# Residue swaps in a nanobody designed against a phage tail assembly protein

The target was a phage tail assembly protein from Moraxellaceae, possibly a single domain of it. The binder was a nanobody (VHH) of 119 residues.

Target sequence: MSNQNQNTANPTHLVAEQLNTHTMIVLKFPIKNGLGETVSELKMRRAKVGDLRTVGQMKNEMEQELALFACLTGLVPEDLDLLDTADYKQIQDTFRKFSE

Starting nanobody: QLQLVESGGGLVQAGGSLRLSCTASGRTGSMGWFRQGPGKEREFVALIIISYGFTYYADSVKGRFTISRDNAKNTLYLQMNSLKSEDTAVYYCAADRNRFADPFKYAYWGKGTRVTVSS

Folding the sequences together gives this model.
Amino acid sequence: MSNQNQNTANPTHLVAEQLNTHTMIVLKFPIKNGLGETVSELKMRRAKVGDLRTVGQMKNEMEQELALFACLTGLVPEDLDLLDTADYKQIQDTFRKFSE
Amino acid sequence: QLQLVESGGGLVQAGGSLRLSCTASGRTGSMGWFRQGPGKEREFVALIIISYGFTYYADSVKGRFTISRDNAKNTLYLQMNSLKSEDTAVYYCAADRNRFADPFKYAYWGKGTRVTVSS
């Protein structure tokens, strides 16, 4: 019984990217996350209706946006607070391009 | 009290097209279309988050229906192409003031416009 659990940086990585429609965002001003790790780029997935149902339970519109973008980028909302506004704008622009 | 008024429903043959309109009486952050067929539960069709231009479609209509908005006229559109008999329903416009509201809990609803697709 073989185990193929190491698939980064090989042909299977390219197949995985075809199945996941992530957009890469390169940060102009890297941040340190809550674990002290330097984050210099984000992978942002497309939103689904379920994401809107989840964040829509909150009452504050800004908190809804932060929670949505955190979910789509794999960050926590506190990490998004650390972003330069130019990098936050990159996330907003990427979300605009998810149309269609 | 935000009001939504739908129009553009009617009788159309399968394979045909219709465009529905929904005019809002005030500011909206997100809007969508829902439909209820005979004897069925109301189902989601499409939504738009206005400030971002973000659109999302139910799988059953993706590629055939297009949601859009004319901000100057405060009007939401649903262009329905390649219509099928299963698209027969009352179509409802719905909206919320929040951009990221749960679409199944939108606060404002129109009275609906009937679409009948004949074979």
């Amino acid at each position: 019984m073989s185990n193929q659990n190491q698939n980064t940086a090989n042909p299977t990585h390219l197949v995985a990217e075809q199945l996941n429609t992530h957009t890469m965002i390169v940060l102009k001003f890297p941040i340190k996350n809550g674990l002290g790790e330097t984050v210099s780029e984000l992978k942002m997935r497309r939103a689904k209706v379920g994401d809107l149902r989840t964040v829509g339970q909150m009452k504050n519109e800004m908190e809804q946006e932060l929670a949505l973008f955190a979910c789509l980028t794999g960050l926590v909302p506190e990490d998004l607070d650390l972003l330069d506004t130019a990098d936050y704008k990159q996330i907003q622009d990427t979300f605009r391009k998810f149309s269609e | 009290q935000l009001q939504l008024v739908e129009s553009g429903g009617g009788l159309v043959q399968a394979g045909g097209s219709l465009r529905l309109s929904c005019t809002a009486s005030g500011r909206t952050g997100s809007m969508g279309w829902f439909r209820q067929g005979p004897g069925k539960e109301r189902e989601f069709v499409a939504l738009i988050i206005i400030s971002y231009g973000f659109t999302y479609y139910a799988d059953s209509v993706k590629g055939r229906f297009t949601i859009s908005r004319d901000n100057a006229k405060n009007t939401l559109y649903l262009q329905m192409n390649s219509l099928k008999s299963e698209d027969t329903a009352v179509y409802y416009c719905a909206a919320d003031r929040n951009r990221f509201a749960d679409p199944f809990k939108y606060a404002y609803w129109g009275k609906g416009t009937r679409v009948t697709v004949s074979s």

The site on the target was mostly helical. It combined nonpolar residues (A47, V49, L52, L68, F69, F95, F98) with acidic (E61, E65), basic (R46, R53, R96) and neutral polar ones (Q64, Q92, S99). Numbering runs sequentially along each chain and follows no antibody scheme.

Nothing was measured in a laboratory: all structures were computed, and each outcome was judged from the predicted interface. Every design was made from, and compared with, the best one so far, called the reference.

## Design 1: Y52F/N98T/F104D

Y52F/N98T/F104D came out behind the starting nanobody in the prediction. Binder Y52 had hydrogen-bonded to target E65 and Q92 while resting against F69, F95 and R96. Phenylalanine kept the packing but, lacking the hydroxyl, lost the bonds. Binder T98 settled against target E61, and the salt bridge to target R53 passed from binder D102 to D104. The missing hydroxyl was a plausible cause, although the swaps were not separated.

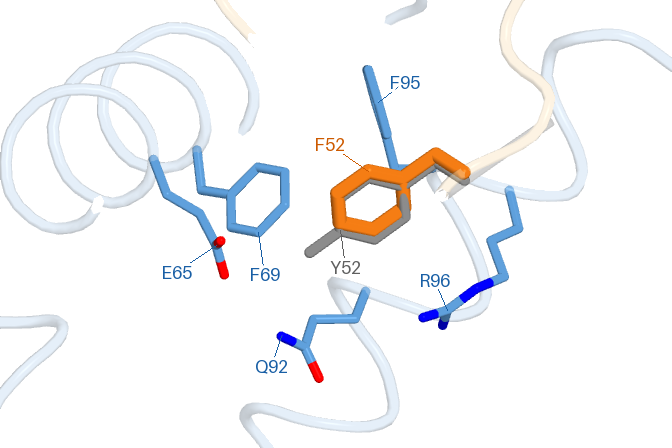
Y52F, with the old side chain in gray, the new one in orange, and target E65, F69, Q92, F95 and R96 in blue. The close-ups each come from a single predicted structure, whose polar contacts are dashed; only those that persist from model to model count as bonds in the text.

## Design 2: G53E

G53E came out level with the reference and was not kept. Glycine and glutamate both hydrogen-bonded to target S99 through the binder backbone. The added side chain made no contact of its own, which probably explained the lack of effect.

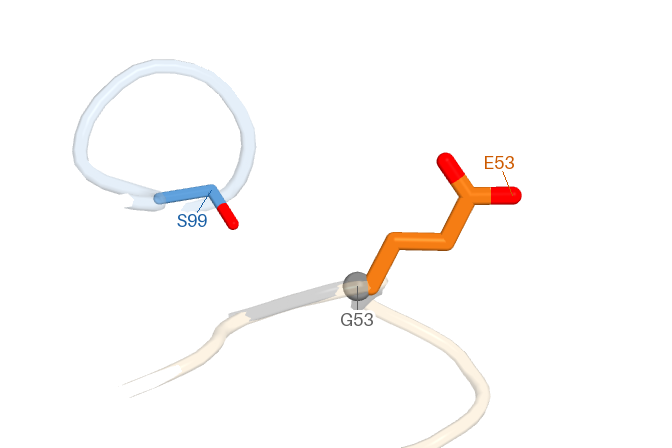
G53E beside target S99.

## Design 3: P103T

P103T gave a large predicted loss. Binder P103 had lain against target V49, whereas threonine only grazed V49 and R53. That change seemed small for such a loss, so proline's rigid backbone may also have helped to shape the binder loop.

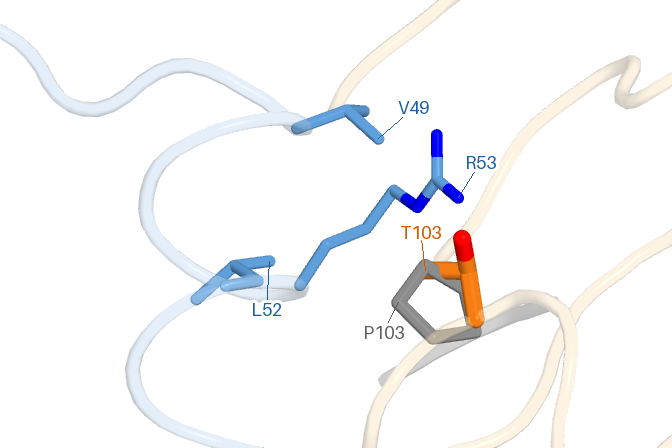
P103T with target V49, L52 and R53.

## Design 4: S51K/F54Y/R99I

S51K/F54Y/R99I came out ahead in the prediction and became the reference. Binder S51 had hardly reached the target, but the longer, positive lysine formed a salt bridge with target E65. Binder Y54 retained the ring contacts with target A47, F95 and F98 and added a hydrogen bond to the A47 backbone.

Binder I99 gave up arginine's salt bridges to target E61 and E65, yet kept its packing and backbone hydrogen bond with E61. Binder T55 also gained a hydrogen bond to target S99. The new polar contacts may have outweighed those lost, but this design alone could not apportion the credit.

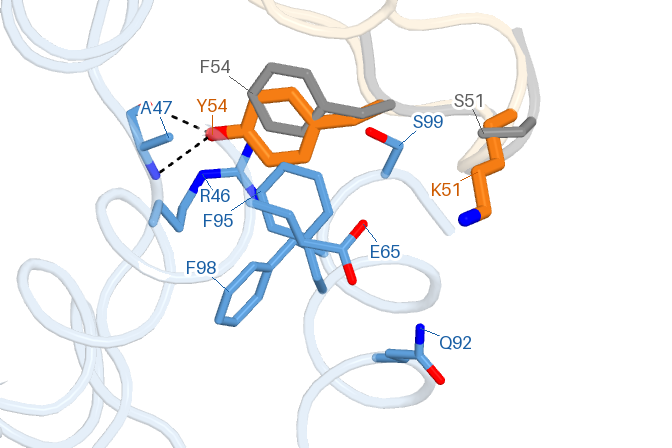
F54Y and S51K among target residues including A47, E65, F95 and F98.

## Design 5: Y52V

With Y52V, the prediction fell far behind the new reference. Binder Y52 had spanned target E65, F69, Q92, F95 and R96, hydrogen-bonding to E65 and Q92. The valine variant could not be placed reliably on the target. Presumably a short, branched side chain could replace neither the ring's broad surface nor its polar tip.

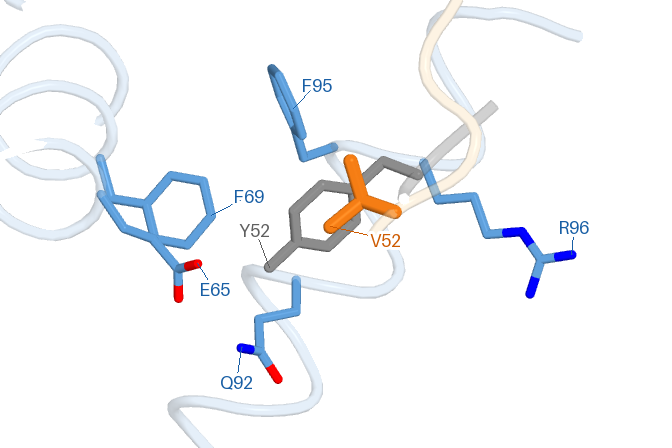
Y52V with target E65, F69, Q92, F95 and R96.

## Design 6: K51S/Y52L/K105D

K51S/Y52L/K105D produced a large predicted loss, and the arrangement of the complex became uncertain. The swaps removed both the binder's Y52 ring and its K51 salt bridge to target E65, while binder K105 had made no steady contact. The result was consistent with a need for an aromatic residue at binder position 52, without isolating it.

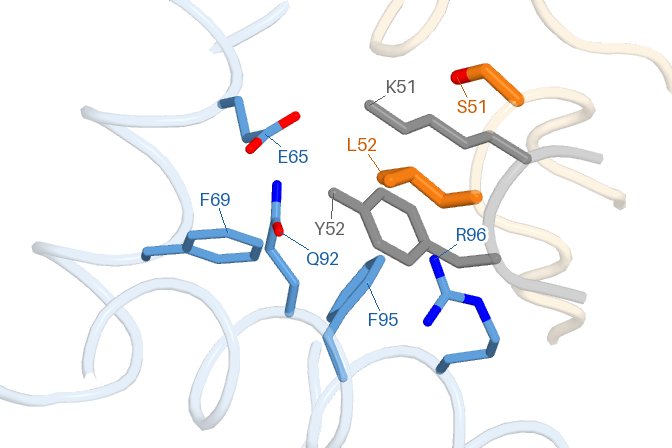
Y52L and K51S with target E65, F69, Q92, F95 and R96.

## Design 7: Y56T

Y56T brought a predicted gain and was carried forward into the reference. Binder Y56 had leaned on target A47, K48 and V49, whereas threonine merely brushed A47. The contacts did not explain the improvement. One possibility was that a smaller side chain let neighbouring binder residues settle more favorably.

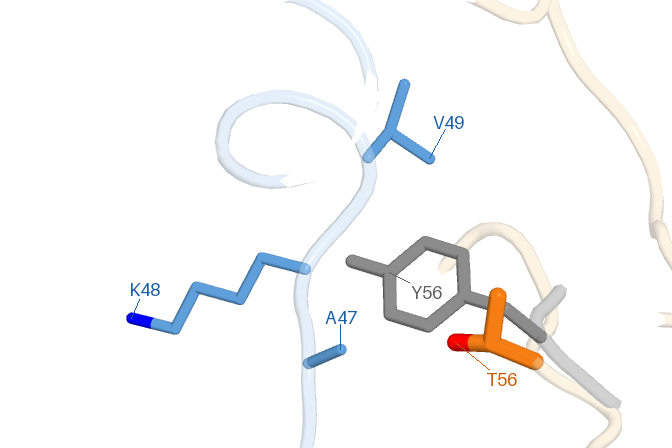
Y56T near target A47, K48 and V49.

## Design 8: Y54N/R97S/F100Y

Y54N/R97S/F100Y left the prediction about unchanged, and the reference stood. Binder N54 lost tyrosine's contacts with target A47 and F98, but stayed against F95 and hydrogen-bonded to its backbone. Binder Y100 kept phenylalanine's contacts with target Q64, E65 and L68, extended to E61 and F95, and formed hydrogen bonds with Q64 and E65. Binder position 97 had little contact either way.

Elsewhere, binder T55 engaged the target more extensively, while the binder's K51 salt bridge and some packing by its I49 and Y52 disappeared. Gains and losses may have cancelled.

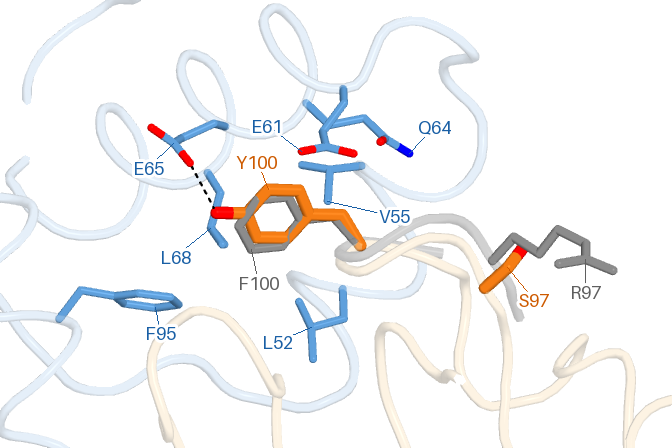
F100Y and R97S among target residues including E61, Q64, E65, L68 and F95.

## Design 9: K51S

K51S came out behind in the prediction. Restoring serine removed the salt bridge to target E65 and left only a glancing contact with target R96. This isolated one swap from design 4 and suggested that a positive charge within reach of target E65 was useful in itself.

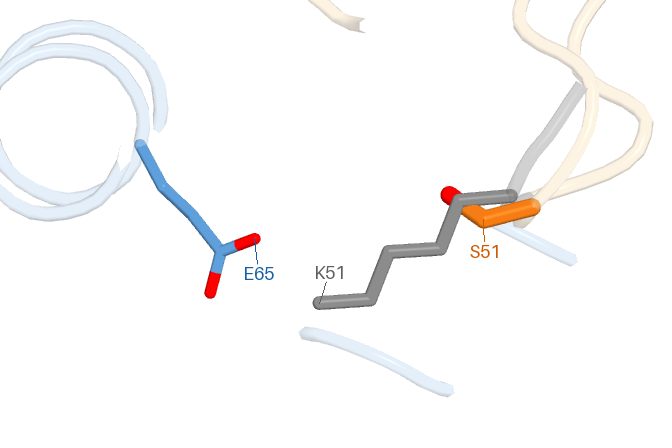
K51S beside target E65.

## Design 10: L47R

For L47R, the predicted loss was large. Binder L47 had made a hydrophobic contact with target L52, and the arginine variant had no dependable placement. A long, charged side chain was probably hard to accommodate against this nonpolar patch.

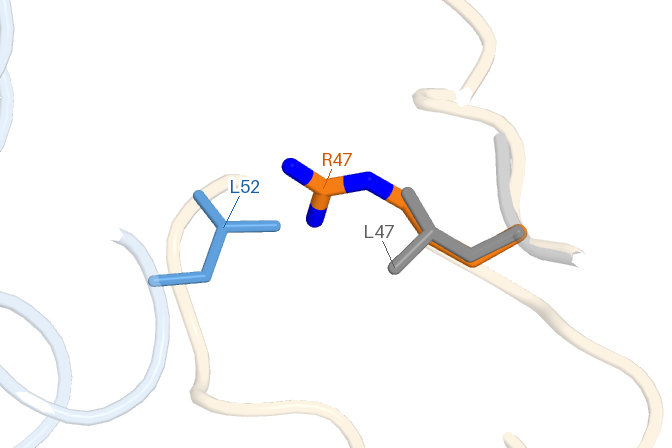
L47R, laid onto the reference pose, beside target L52.

## Design 11: I49K/K51F/N98W

I49K/K51F/N98W finished far behind in the prediction, with no trustworthy model of the complex. In the reference, binder I49 touched target L52 and F95, binder K51 paired with target E65, and binder N98 lay against target E61 and hydrogen-bonded to Q64. A charge in a nonpolar spot, a missing salt bridge and added bulk could each have contributed.

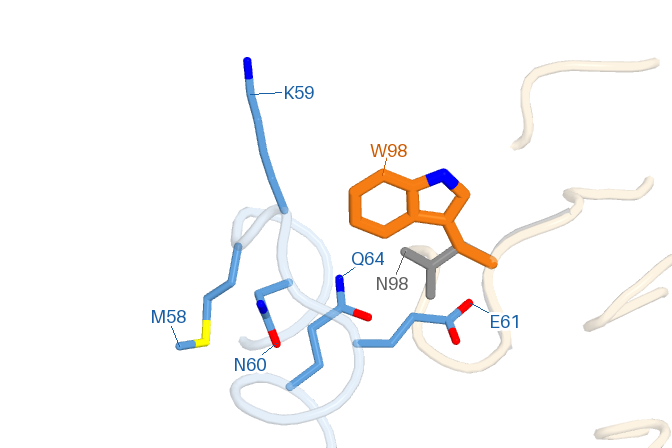
N98W, laid onto the reference pose, with target M58, K59, N60, E61 and Q64.

## Design 12: Y54F/T55R/N98R

Y54F/T55R/N98R led to a predicted loss. Binder F54 preserved the ring packing but lacked the hydrogen bond to the target A47 backbone. Binder R55 made backbone bonds with target S99 and E100, but lost threonine's side-chain bond to S99 and backbone bond to R46. Binder R98 left target E61 and Q64 for the M58 backbone. The replacement bonds apparently did not compensate, though no single swap could be blamed.

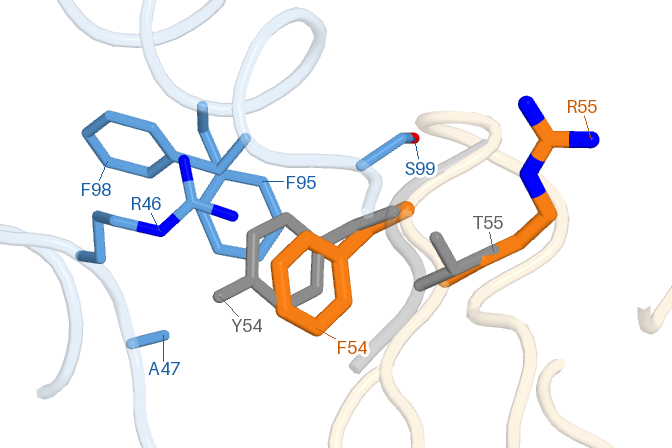
Y54F and T55R with target R46, A47, F95, F98 and S99.

## Design 13: N98E

N98E made no appreciable difference to the prediction and was not adopted. Glutamate kept the hydrogen bond to target Q64 but no longer rested on target E61, suggesting that the latter contact was dispensable.

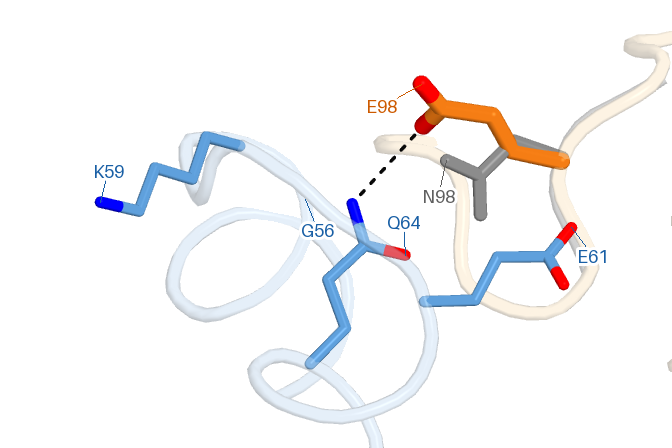
N98E with target G56, K59, E61 and Q64.

## Design 14: Y54L

Y54L put the design far behind in the prediction. Leucine still touched target F95 and made a backbone bond to S99, but lost A47 and F98. Binder Y52 also parted from target F69, and binder T55 lost a hydrogen bond to target S99. The tyrosine therefore seemed to support its neighbours as well as its own contacts. Its removal in design 8 may have been offset by asparagine's hydrogen bond or by the accompanying swaps.

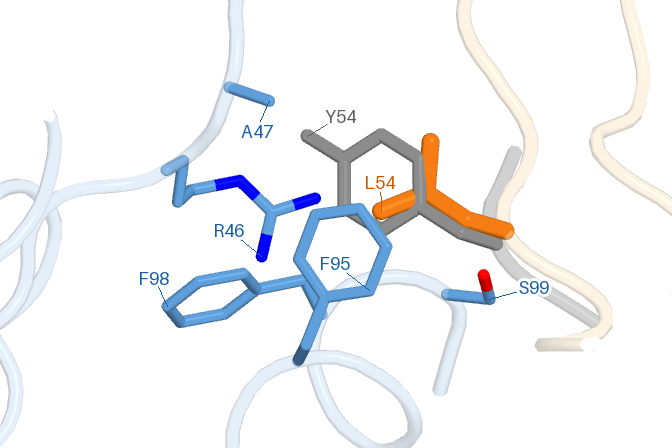
Y54L with target R46, A47, F95, F98 and S99.

## Design 15: Y52L/T55R/I99R

Y52L/T55R/I99R resulted in a large predicted loss, and the nanobody's position could not be established. The swaps replaced binder Y52, binder T55 (bonded to target R46 and S99) and binder I99 (against target E61). Given design 5, loss of the Y52 ring was the likeliest cause, though the other swaps may have added to it.

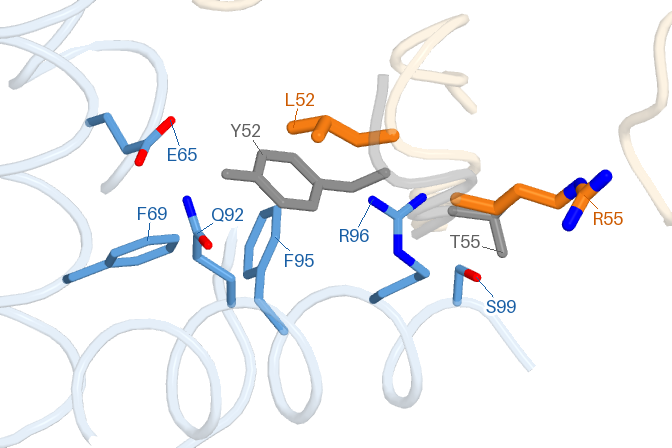
Y52L and T55R among target residues including E65, F69, Q92, F95 and S99.

## Design 16: Y54M/T55R/I99Q

Y54M/T55R/I99Q ended behind the reference in the prediction. Binder M54 reached target F95 and F98 but not A47, and binder Y52 again lost target F69. Binder R55 bonded to the backbone of target F98 and S99 while losing R46, and binder Q99 added a hydrogen bond to target E61. Methionine's reach may have made the loss milder than with leucine, but the other swaps clouded that comparison.

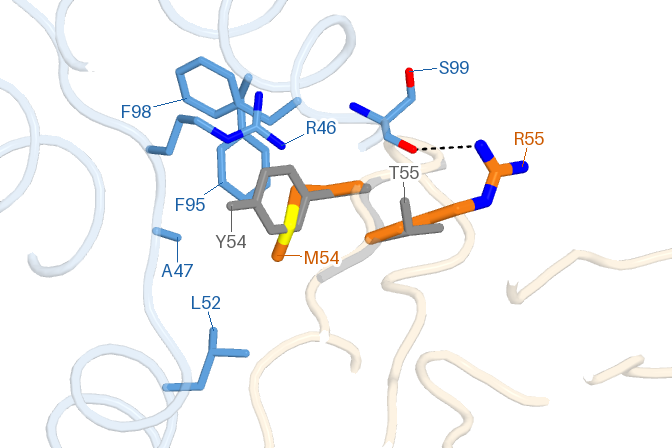
Y54M and T55R among target residues including R46, A47, F95, F98 and S99.

## Design 17: N98K/A101Y/D102Y

N98K/A101Y/D102Y registered a predicted loss. Binder K98 exchanged target E61 and Q64 for a hydrogen bond to the G56 backbone. Binder Y101 pressed against target G56, and binder Y102 added contact with target V49 and a hydrogen bond to R53.

However, binder I49 lost target L52, binder F104 lost target V49, and binder I99 lost its backbone bond to target E61. The larger side chains may have made their contacts at the expense of established ones.

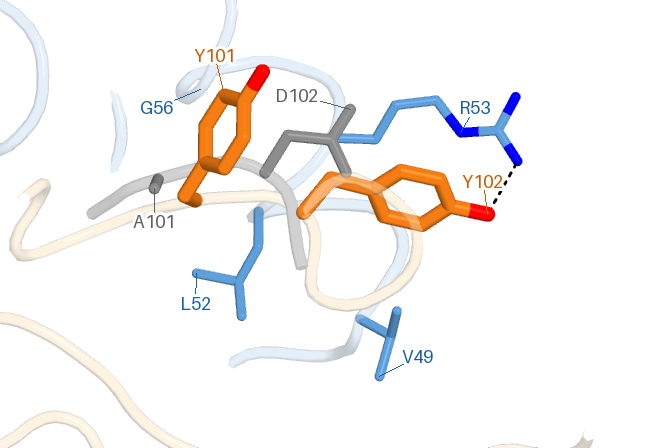
D102Y and A101Y with target V49, L52, R53 and G56.

## Final design: S51K/F54Y/Y56T/R99I

The best design was design 7, which combined Y56T with the swaps of design 4. It came out far ahead of the starting nanobody in the prediction, and its interface was modelled with confidence.

Final nanobody: QLQLVESGGGLVQAGGSLRLSCTASGRTGSMGWFRQGPGKEREFVALIIIKYGYTTYADSVKGRFTISRDNAKNTLYLQMNSLKSEDTAVYYCAADRNIFADPFKYAYWGKGTRVTVSS

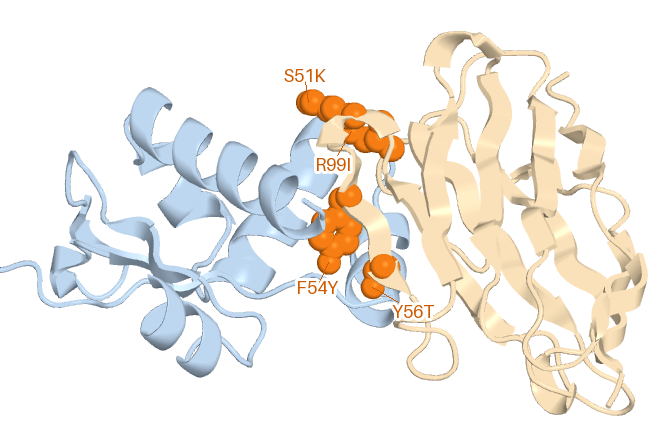
The whole final complex, with the target in pale blue, the binder in pale orange and the side chains that differ from the start as orange spheres.

## What the predictions favored

The predictions favored tyrosines at binder positions 52 and 54, both against target F95. Each combined ring packing with hydrogen bonding, the first to target E65 and Q92 and the second to the target A47 backbone. They also favored lysine at binder position 51 opposite target E65, leucine at binder position 47 against target L52, and the binder's P103. At binder position 56, threonine did better than tyrosine despite making less contact.

The binder's nonpolar I49 and F100 and hydrogen-bonding T55 also carried the modelled interface, although none was swapped alone. Binder positions 53 and 98 tolerated glutamate without benefit.

The changes to avoid in the binder were aliphatic replacements for Y52 or Y54, arginine in place of L47, serine in place of K51 and threonine in place of P103. Every design containing T55R also fell behind, as did the one with tyrosines at binder positions 101 and 102, but always alongside other swaps. New contacts brought no assured predicted gain when established ones were lost in exchange.